# Designing a minibinder for a Rhodoferax PEP-CTERM protein

The target is a PEP-CTERM protein-sorting domain-containing protein from Rhodoferax.

Target sequence: MRLLTKLLATSAIAFAGMAQATVVTFEDLHGQSALASNYAGLTWGNGWTYYDWAQSSYNASSGNVRIYNYNPAKDFFKFSSDVVFDGAFFAGFDGATFQLYNNGQLVHTSSTLGLSSTPTFLSSGYGGLIDEVRLLANNGQFVMDDVTYHSVAVARDVANAVPEPSSLALMGLGLVGLMAVRRRVKT

Starting binder: EELSEEELIALIKLEAEELFDESIDDVTLVQVEREDDRYQVTFYTEVDGEKRYRPMAVDKSELEEL

In silico complex, binder last:
Amino acid sequence: MRLLTKLLATSAIAFAGMAQATVVTFEDLHGQSALASNYAGLTWGNGWTYYDWAQSSYNASSGNVRIYNYNPAKDFFKFSSDVVFDGAFFAGFDGATFQLYNNGQLVHTSSTLGLSSTPTFLSSGYGGLIDEVRLLANNGQFVMDDVTYHSVAVARDVANAVPEPSSLALMGLGLVGLMAVRRRVKT
Amino acid sequence: EELSEEELIALIKLEAEELFDESIDDVTLVQVEREDDRYQVTFYTEVDGEKRYRPMAVDKSELEEL
């Protein structure tokens, strides 16, 4: 019973991560234009630009649409609430590095990914909460796609929980709700 | 019917000013890929000694009809 509960909790953590993960693919955008400063509920620095036409060296990791920013002083995006930032795919030249901030404080710097024409995921390498990502990249010679982050679900410590009857019912409904939302949200 | 480099740069400036809503000066071409009715380019401009690279598609079809 406890082993089965641990397996379910482990599966729930993996599913909660996937169910809570948001992937910004940009695929609802067409043509080429400035990215809206509030696109996908984030706050984007000025100069982020999307495009959907094929260009060697700058392949998208999903679909056809990816973004770049020509202004290195504005290579940032912010979350409306604290999140765990997982990373994004990059293609282009030179390298890309994340600097992760929480409340104006630098809390982590990622490794540097060497870029190529093949979209490659750069992990943030940080499991803590952040509200801002600043990108170090070379003069806008990059594209970014599939920006991935997840909200911290309200975790119940199953091993240490002292549940009330109503709390168990609410958690059951919450898990069902998360699974339903995950089914509807495709990337 | 191919645009000269000067003509292409002039067209890039017009389209880029619309796309980025800013004045674009001193375009330097880095990469040009030609399609039937458009150019797919990357160019840079310099701002305060810093190169700013921009990919962009530039439509040529309407300008070539009389």

Every structure and every effect on binding described here is a computer prediction, not a measurement.

## Candidate 1

Problem: Does Y53→H, in the binder's third strand, weaken predicted binding?

Solution: Yes, severely, so the starting design remains the reference, the best design so far. Binder Y53 hydrogen-bonds backbone to backbone with target N139 and rests against target N139 and Q141. With histidine, no reliable binding mode emerges, perhaps because its smaller ring covers too little of this loop.

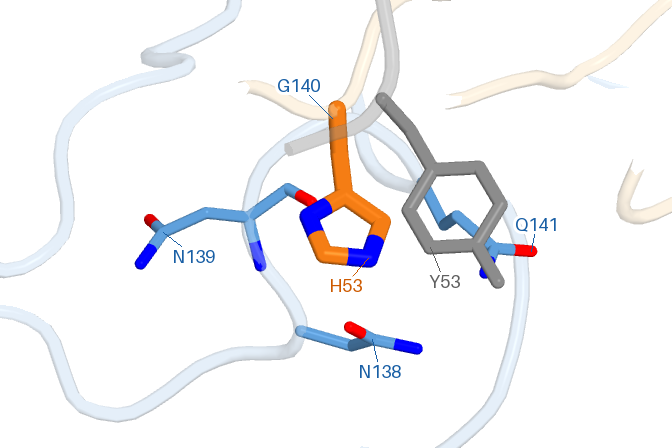
Binder Y53→H beside target N139, G140 and Q141, with the old side chain gray, the new one orange and target residues blue. Each close-up shows one of several predicted models, with close polar atoms joined by dashes; the description keeps to bonds found in a majority of the models.

## Candidate 2

Problem: Would Y53→L be expected to raise or lower binding relative to the reference?

Solution: Lower it greatly, most likely. The binder again finds no convincing position. Leucine is hydrophobic but branched, which suggests that the target's N139–Q141 loop prefers tyrosine's broad, flat face.

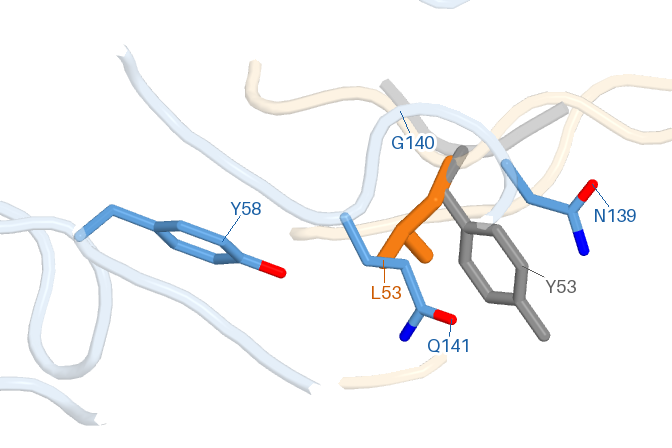
Binder Y53→L, overlaid on the reference pose, near target Y58, N139, G140 and Q141.

## Candidate 3

Problem: Does Q40→R, in the binder's second strand, help, hurt or leave the modelled complex unchanged?

Solution: It hurts badly. Binder Q40 lies against target W53 and hydrogen-bonds to the backbone of target A54. Arginine leaves the docking uncertain; its extra length or charge may fit poorly here.

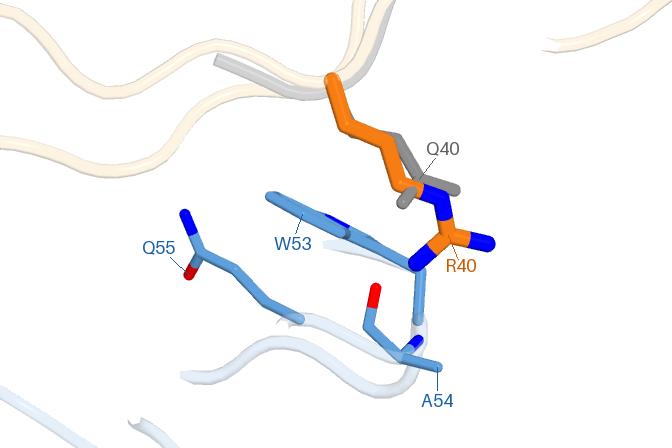
Binder Q40→R, overlaid on the reference pose, near target W53, A54 and Q55.

## Candidate 4

Problem: Is E50→R, in the binder's third strand, tolerated without loss of predicted affinity?

Solution: No, much is lost, and no dependable complex forms. Binder E50 only grazes target P72 and N139, so its contacts do not explain so large an effect.

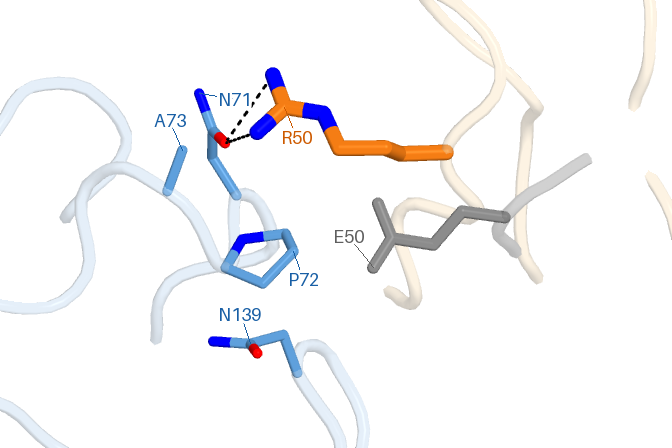
Binder E50→R near target N71, P72, A73 and N139.

## Candidate 5

Problem: Does L19→R, in the binder's first helix, strengthen or weaken the computed complex?

Solution: It weakens it sharply. Binder L19 nestles against target Q32 and S33, whereas the arginine version has no settled placement. A long, charged side chain probably suits this close approach poorly.

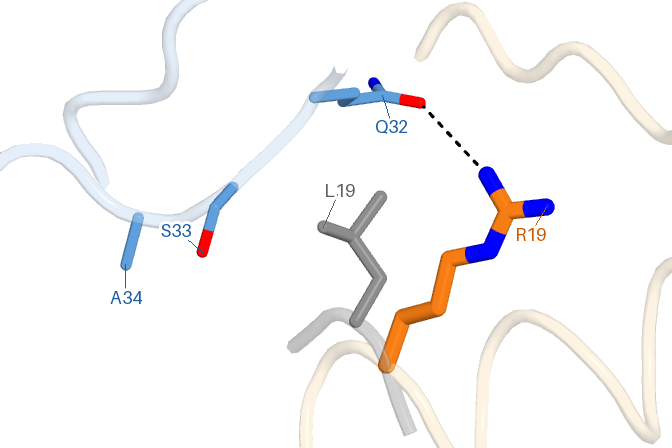
Binder L19→R near target Q32, S33 and A34.

## Candidate 6

Problem: Is R38→Y + E50→L, in the binder's second and third strands, harmful or helpful to predicted binding?

Solution: Harmful, apparently. In the reference, binder R38 leans on target W53, while binder E50 brushes target P72 and N139. Replacing both charges with more hydrophobic groups yields no trustworthy arrangement, and neither mutation can be blamed individually.

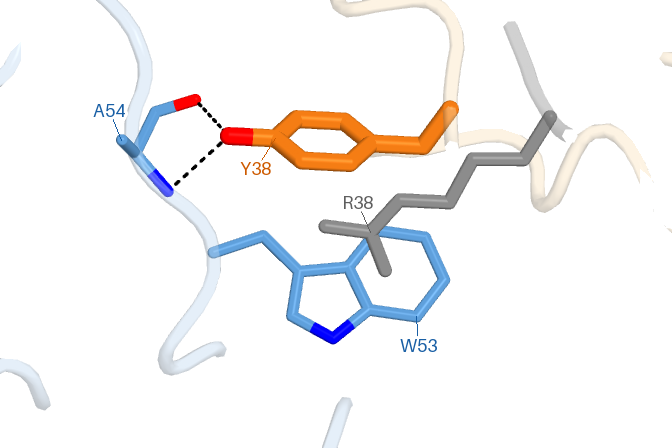
Binder R38→Y near target W53 and A54.

## Candidate 7

Problem: Does L19→V weaken predicted binding?

Solution: No, it strengthens it, and this candidate becomes the reference. Valine keeps leucine's contact with target Q32 and S33 and adds a backbone-to-backbone hydrogen bond with target A34. Binder E15 also gains a hydrogen bond to target Q32, although those from binder Q40 to target A54 and binder P55 to target Y68 disappear. A shorter nonpolar side chain plausibly lets the backbones draw closer.

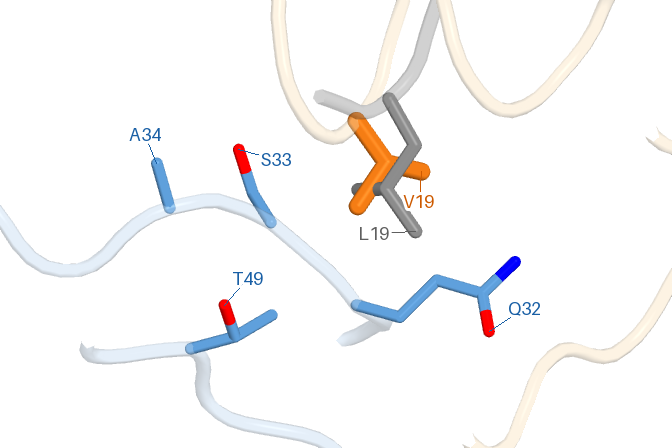
Binder L19→V near target Q32, S33, A34 and T49.

## Candidate 8

Problem: Would P55→Q, in the binder's third strand, be expected to raise or lower binding?

Solution: Raise it, most likely, so it joins V19 in the reference. Proline sits among target Y51, W53 and Y68. Glutamine keeps these neighbours, reaches target Y58, and hydrogen-bonds to target Q55 and the backbone of target G140. Its own backbone restores the bond to target Y68, and binder E33 gains one to the backbone of target S56. This aromatic pocket seems to reward a longer side chain with a polar tip.

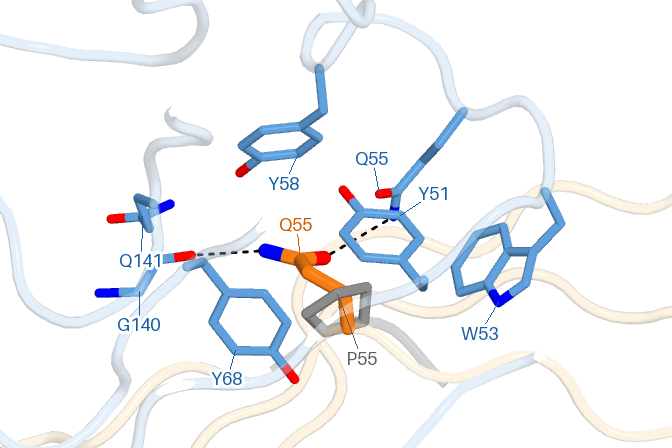
Binder P55→Q among target Y51, W53, Q55, Y58, Y68, G140 and Q141.

## Candidate 9

Problem: How does Y53→E rate in the modelled complex: helpful, hurtful or neutral?

Solution: It hurts greatly. Binder Y53 now lies on target G140 and Q141, still bonded to target N139, and glutamate leaves no credible docking. Like histidine and leucine, it could form the same backbone bond, so the missing tyrosine ring is the likelier cause.

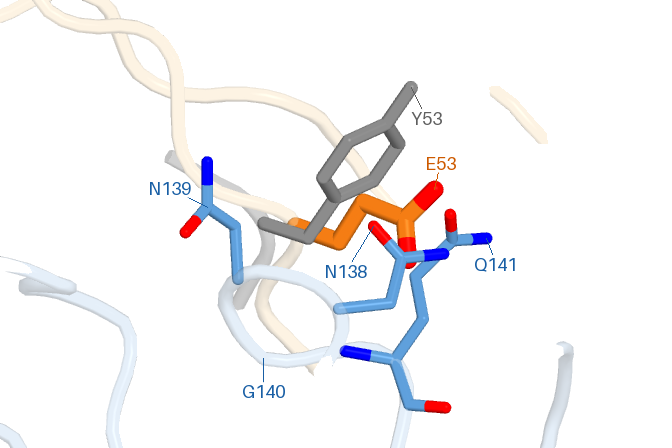
Binder Y53→E, overlaid on the reference pose, near target N139, G140 and Q141.

## Candidate 10

Problem: Is F20→A, in the binder's first helix, tolerated without loss of predicted affinity?

Solution: No, the loss is large. Binder F20 covers target T49 and Y70, and with alanine the binder has no clear position. A methyl group presumably cannot replace the ring's hydrophobic surface.

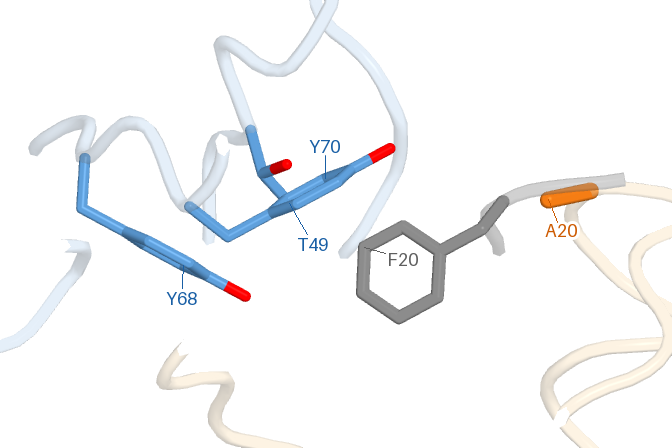
Binder F20→A, overlaid on the reference pose, near target T49, Y68 and Y70.

## Candidate 11

Problem: Does V30→H, in the binder's first strand, strengthen or weaken the computed complex?

Solution: Neither, and the reference stands. Valine makes no lasting target contact, and histidine merely skims target Q141, probably too lightly to matter. Elsewhere, binder R52 meets target P72, while binder E33 loses its bond to the backbone of target S56.

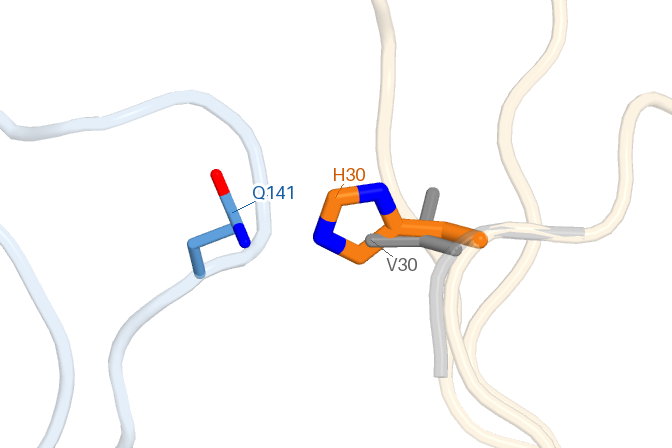
Binder V30→H near target Q141.

## Candidate 12

Problem: Is E33→S, in the binder's first strand, harmful or helpful to predicted binding?

Solution: Neither, apparently, so E33 stays. Glutamate touches target S56 and hydrogen-bonds to its side chain and backbone, all of which the shorter serine gives up. Such bonds may be worth little when water can replace them.

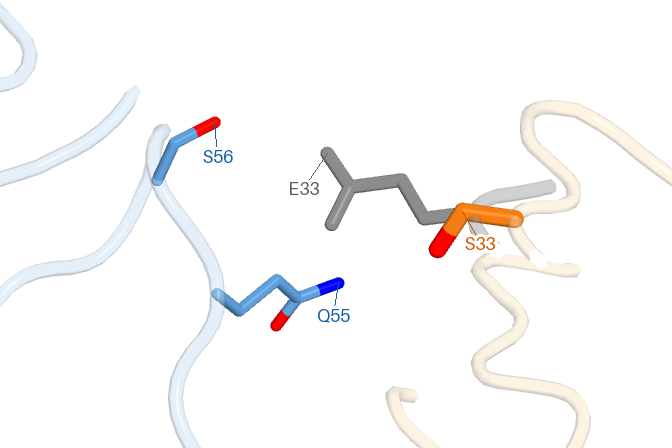
Binder E33→S near target Q55 and S56.

## Candidate 13

Problem: Does A57→V, in the binder's third strand, weaken predicted binding?

Solution: No, binding looks unaffected, and alanine is retained. Both residues touch target W53 and hydrogen-bond through their backbone to target Q32. Binder R38 loses contact with target W53, but the extra bulk seems to bring no net gain or cost.

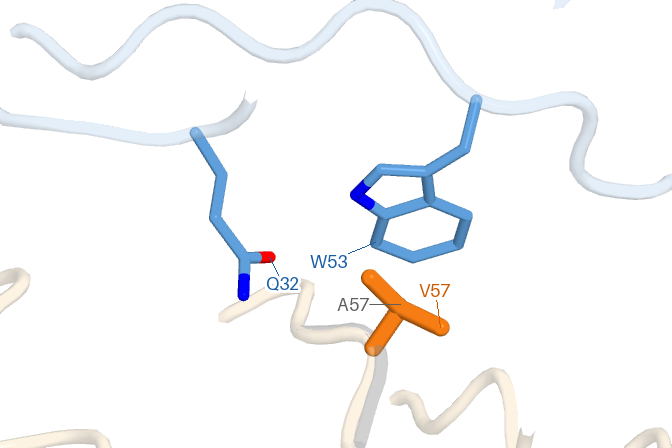
Binder A57→V near target Q32 and W53.

## Candidate 14

Problem: Would D21→G + Q55→H, in a binder loop and the third strand, be expected to raise or lower binding?

Solution: Raise it, most likely, and both mutations enter the reference. Binder position 21 makes no stable target contact either way, and histidine reproduces glutamine's packing and hydrogen bonds. Binder E22 gains a bond to target Y70, which binder F20 no longer touches, while binder E15 and E33 lose their bonds to target Q32 and the target S56 backbone, respectively. Histidine's ring may suit the aromatic pocket, or glycine may relax the loop; this candidate cannot separate the two.

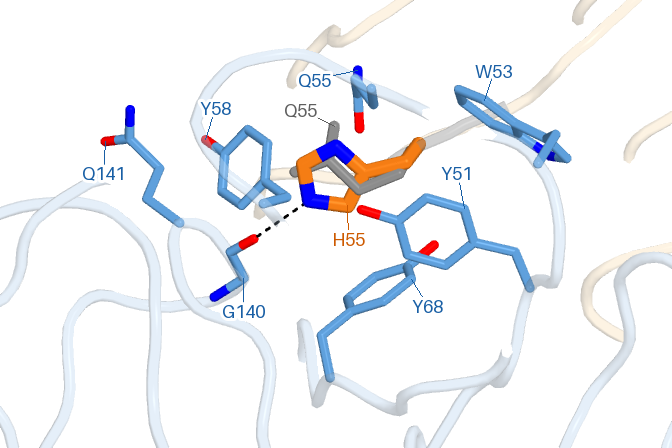
Binder Q55→H among target Y51, W53, Q55, Y58, Y68, G140 and Q141.

## Candidate 15

Problem: Does R52→H + Y53→E, both in the binder's third strand, help, hurt or leave the modelled complex unchanged?

Solution: It hurts severely, leaving the binder's placement unresolved. In the reference, binder R52 rests on target Y70 and binder Y53 spans target N139–Q141. Y53→E alone was very damaging in candidate 9 and could account for this, so the effect of R52→H remains unknown.

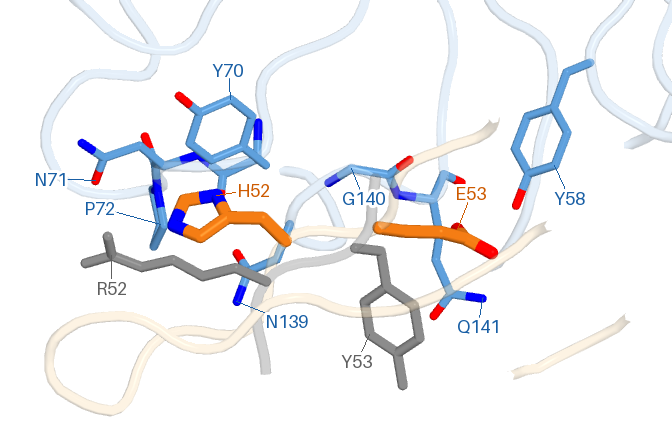
Binder R52→H + Y53→E, overlaid on the reference pose, near target Y70, P72 and N139–Q141.

## Candidate 16

Problem: Is Q40→L tolerated without loss of predicted affinity?

Solution: Yes, with affinity about unchanged, so the reference keeps glutamine. Both side chains lie against target W53, and glutamine's bond to target A54 was already lost in candidate 7. Given arginine's earlier result, a medium-sized, uncharged residue seems to be what matters.

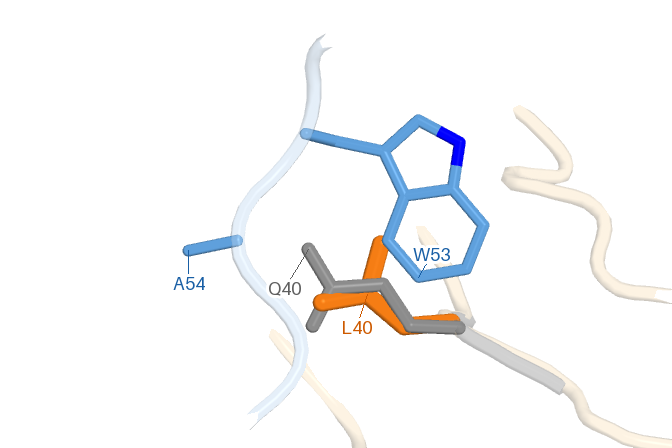
Binder Q40→L near target W53 and A54.

## Candidate 17

Problem: Does F20→H + E22→H, in the binder's first helix and the following loop, strengthen or weaken the computed complex?

Solution: It weakens it greatly and is not kept. Neither histidine holds on to the target, so binder F20's contact with target T49 and binder E22's bond to target Y70 vanish. The binder shifts, pulling its V19 off target Q32 and A34 and its Q40 off target W53. New contacts from binder V30 to target Q141, and binder Q31 to target S57 and Y58, do not compensate. Losing phenylalanine may matter, as in candidate 10, but neither mutation is isolated here.

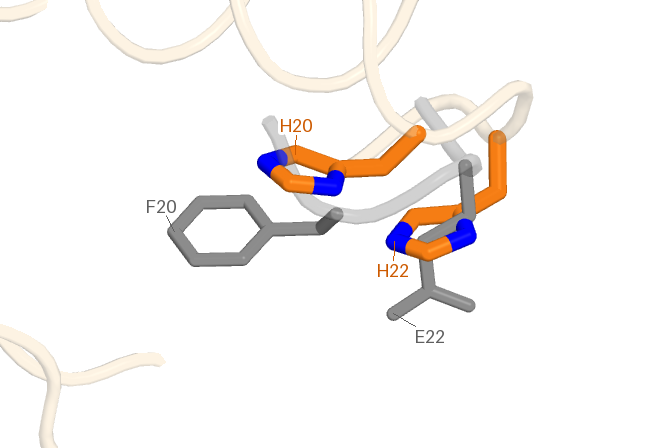
Binder F20→H + E22→H, with the reference binder overlaid on this candidate's pose.

## What this target wants from a binder

The best design is candidate 14, which differs from the start by L19→V + D21→G + P55→H. It is predicted to bind far better, with a confidently modelled interface.

Final binder: EELSEEELIALIKLEAEEVFGESIDDVTLVQVEREDDRYQVTFYTEVDGEKRYRHMAVDKSELEEL

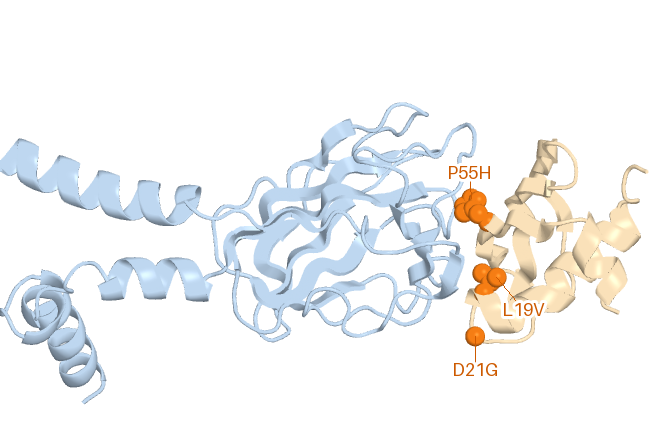
The final complex, with the target pale blue, the binder pale orange and side chains that differ from the start as orange spheres.

The predictions favor an interface built on the binder's third strand. Keep tyrosine at binder position 53, against target N139–Q141. At binder position 55, prefer glutamine or histidine to proline, since they both pack among target Y51, W53, Y58 and Y68 and hydrogen-bond to target Q55 and G140. Binder R52 and R54 flank these contacts on target Y70, though neither is tested alone.

On the binder's helix, the predictions favor compact valine at 19, near target Q32 and A34, and phenylalanine at 20, on target T49. Against target W53, glutamine or leucine serves at binder position 40, and alanine or valine at 57. Binder positions 30 and 33 tolerate the changes tried. The predictions argue against arginine at binder positions 19, 40 and 50, and against giving up F20 or Y53.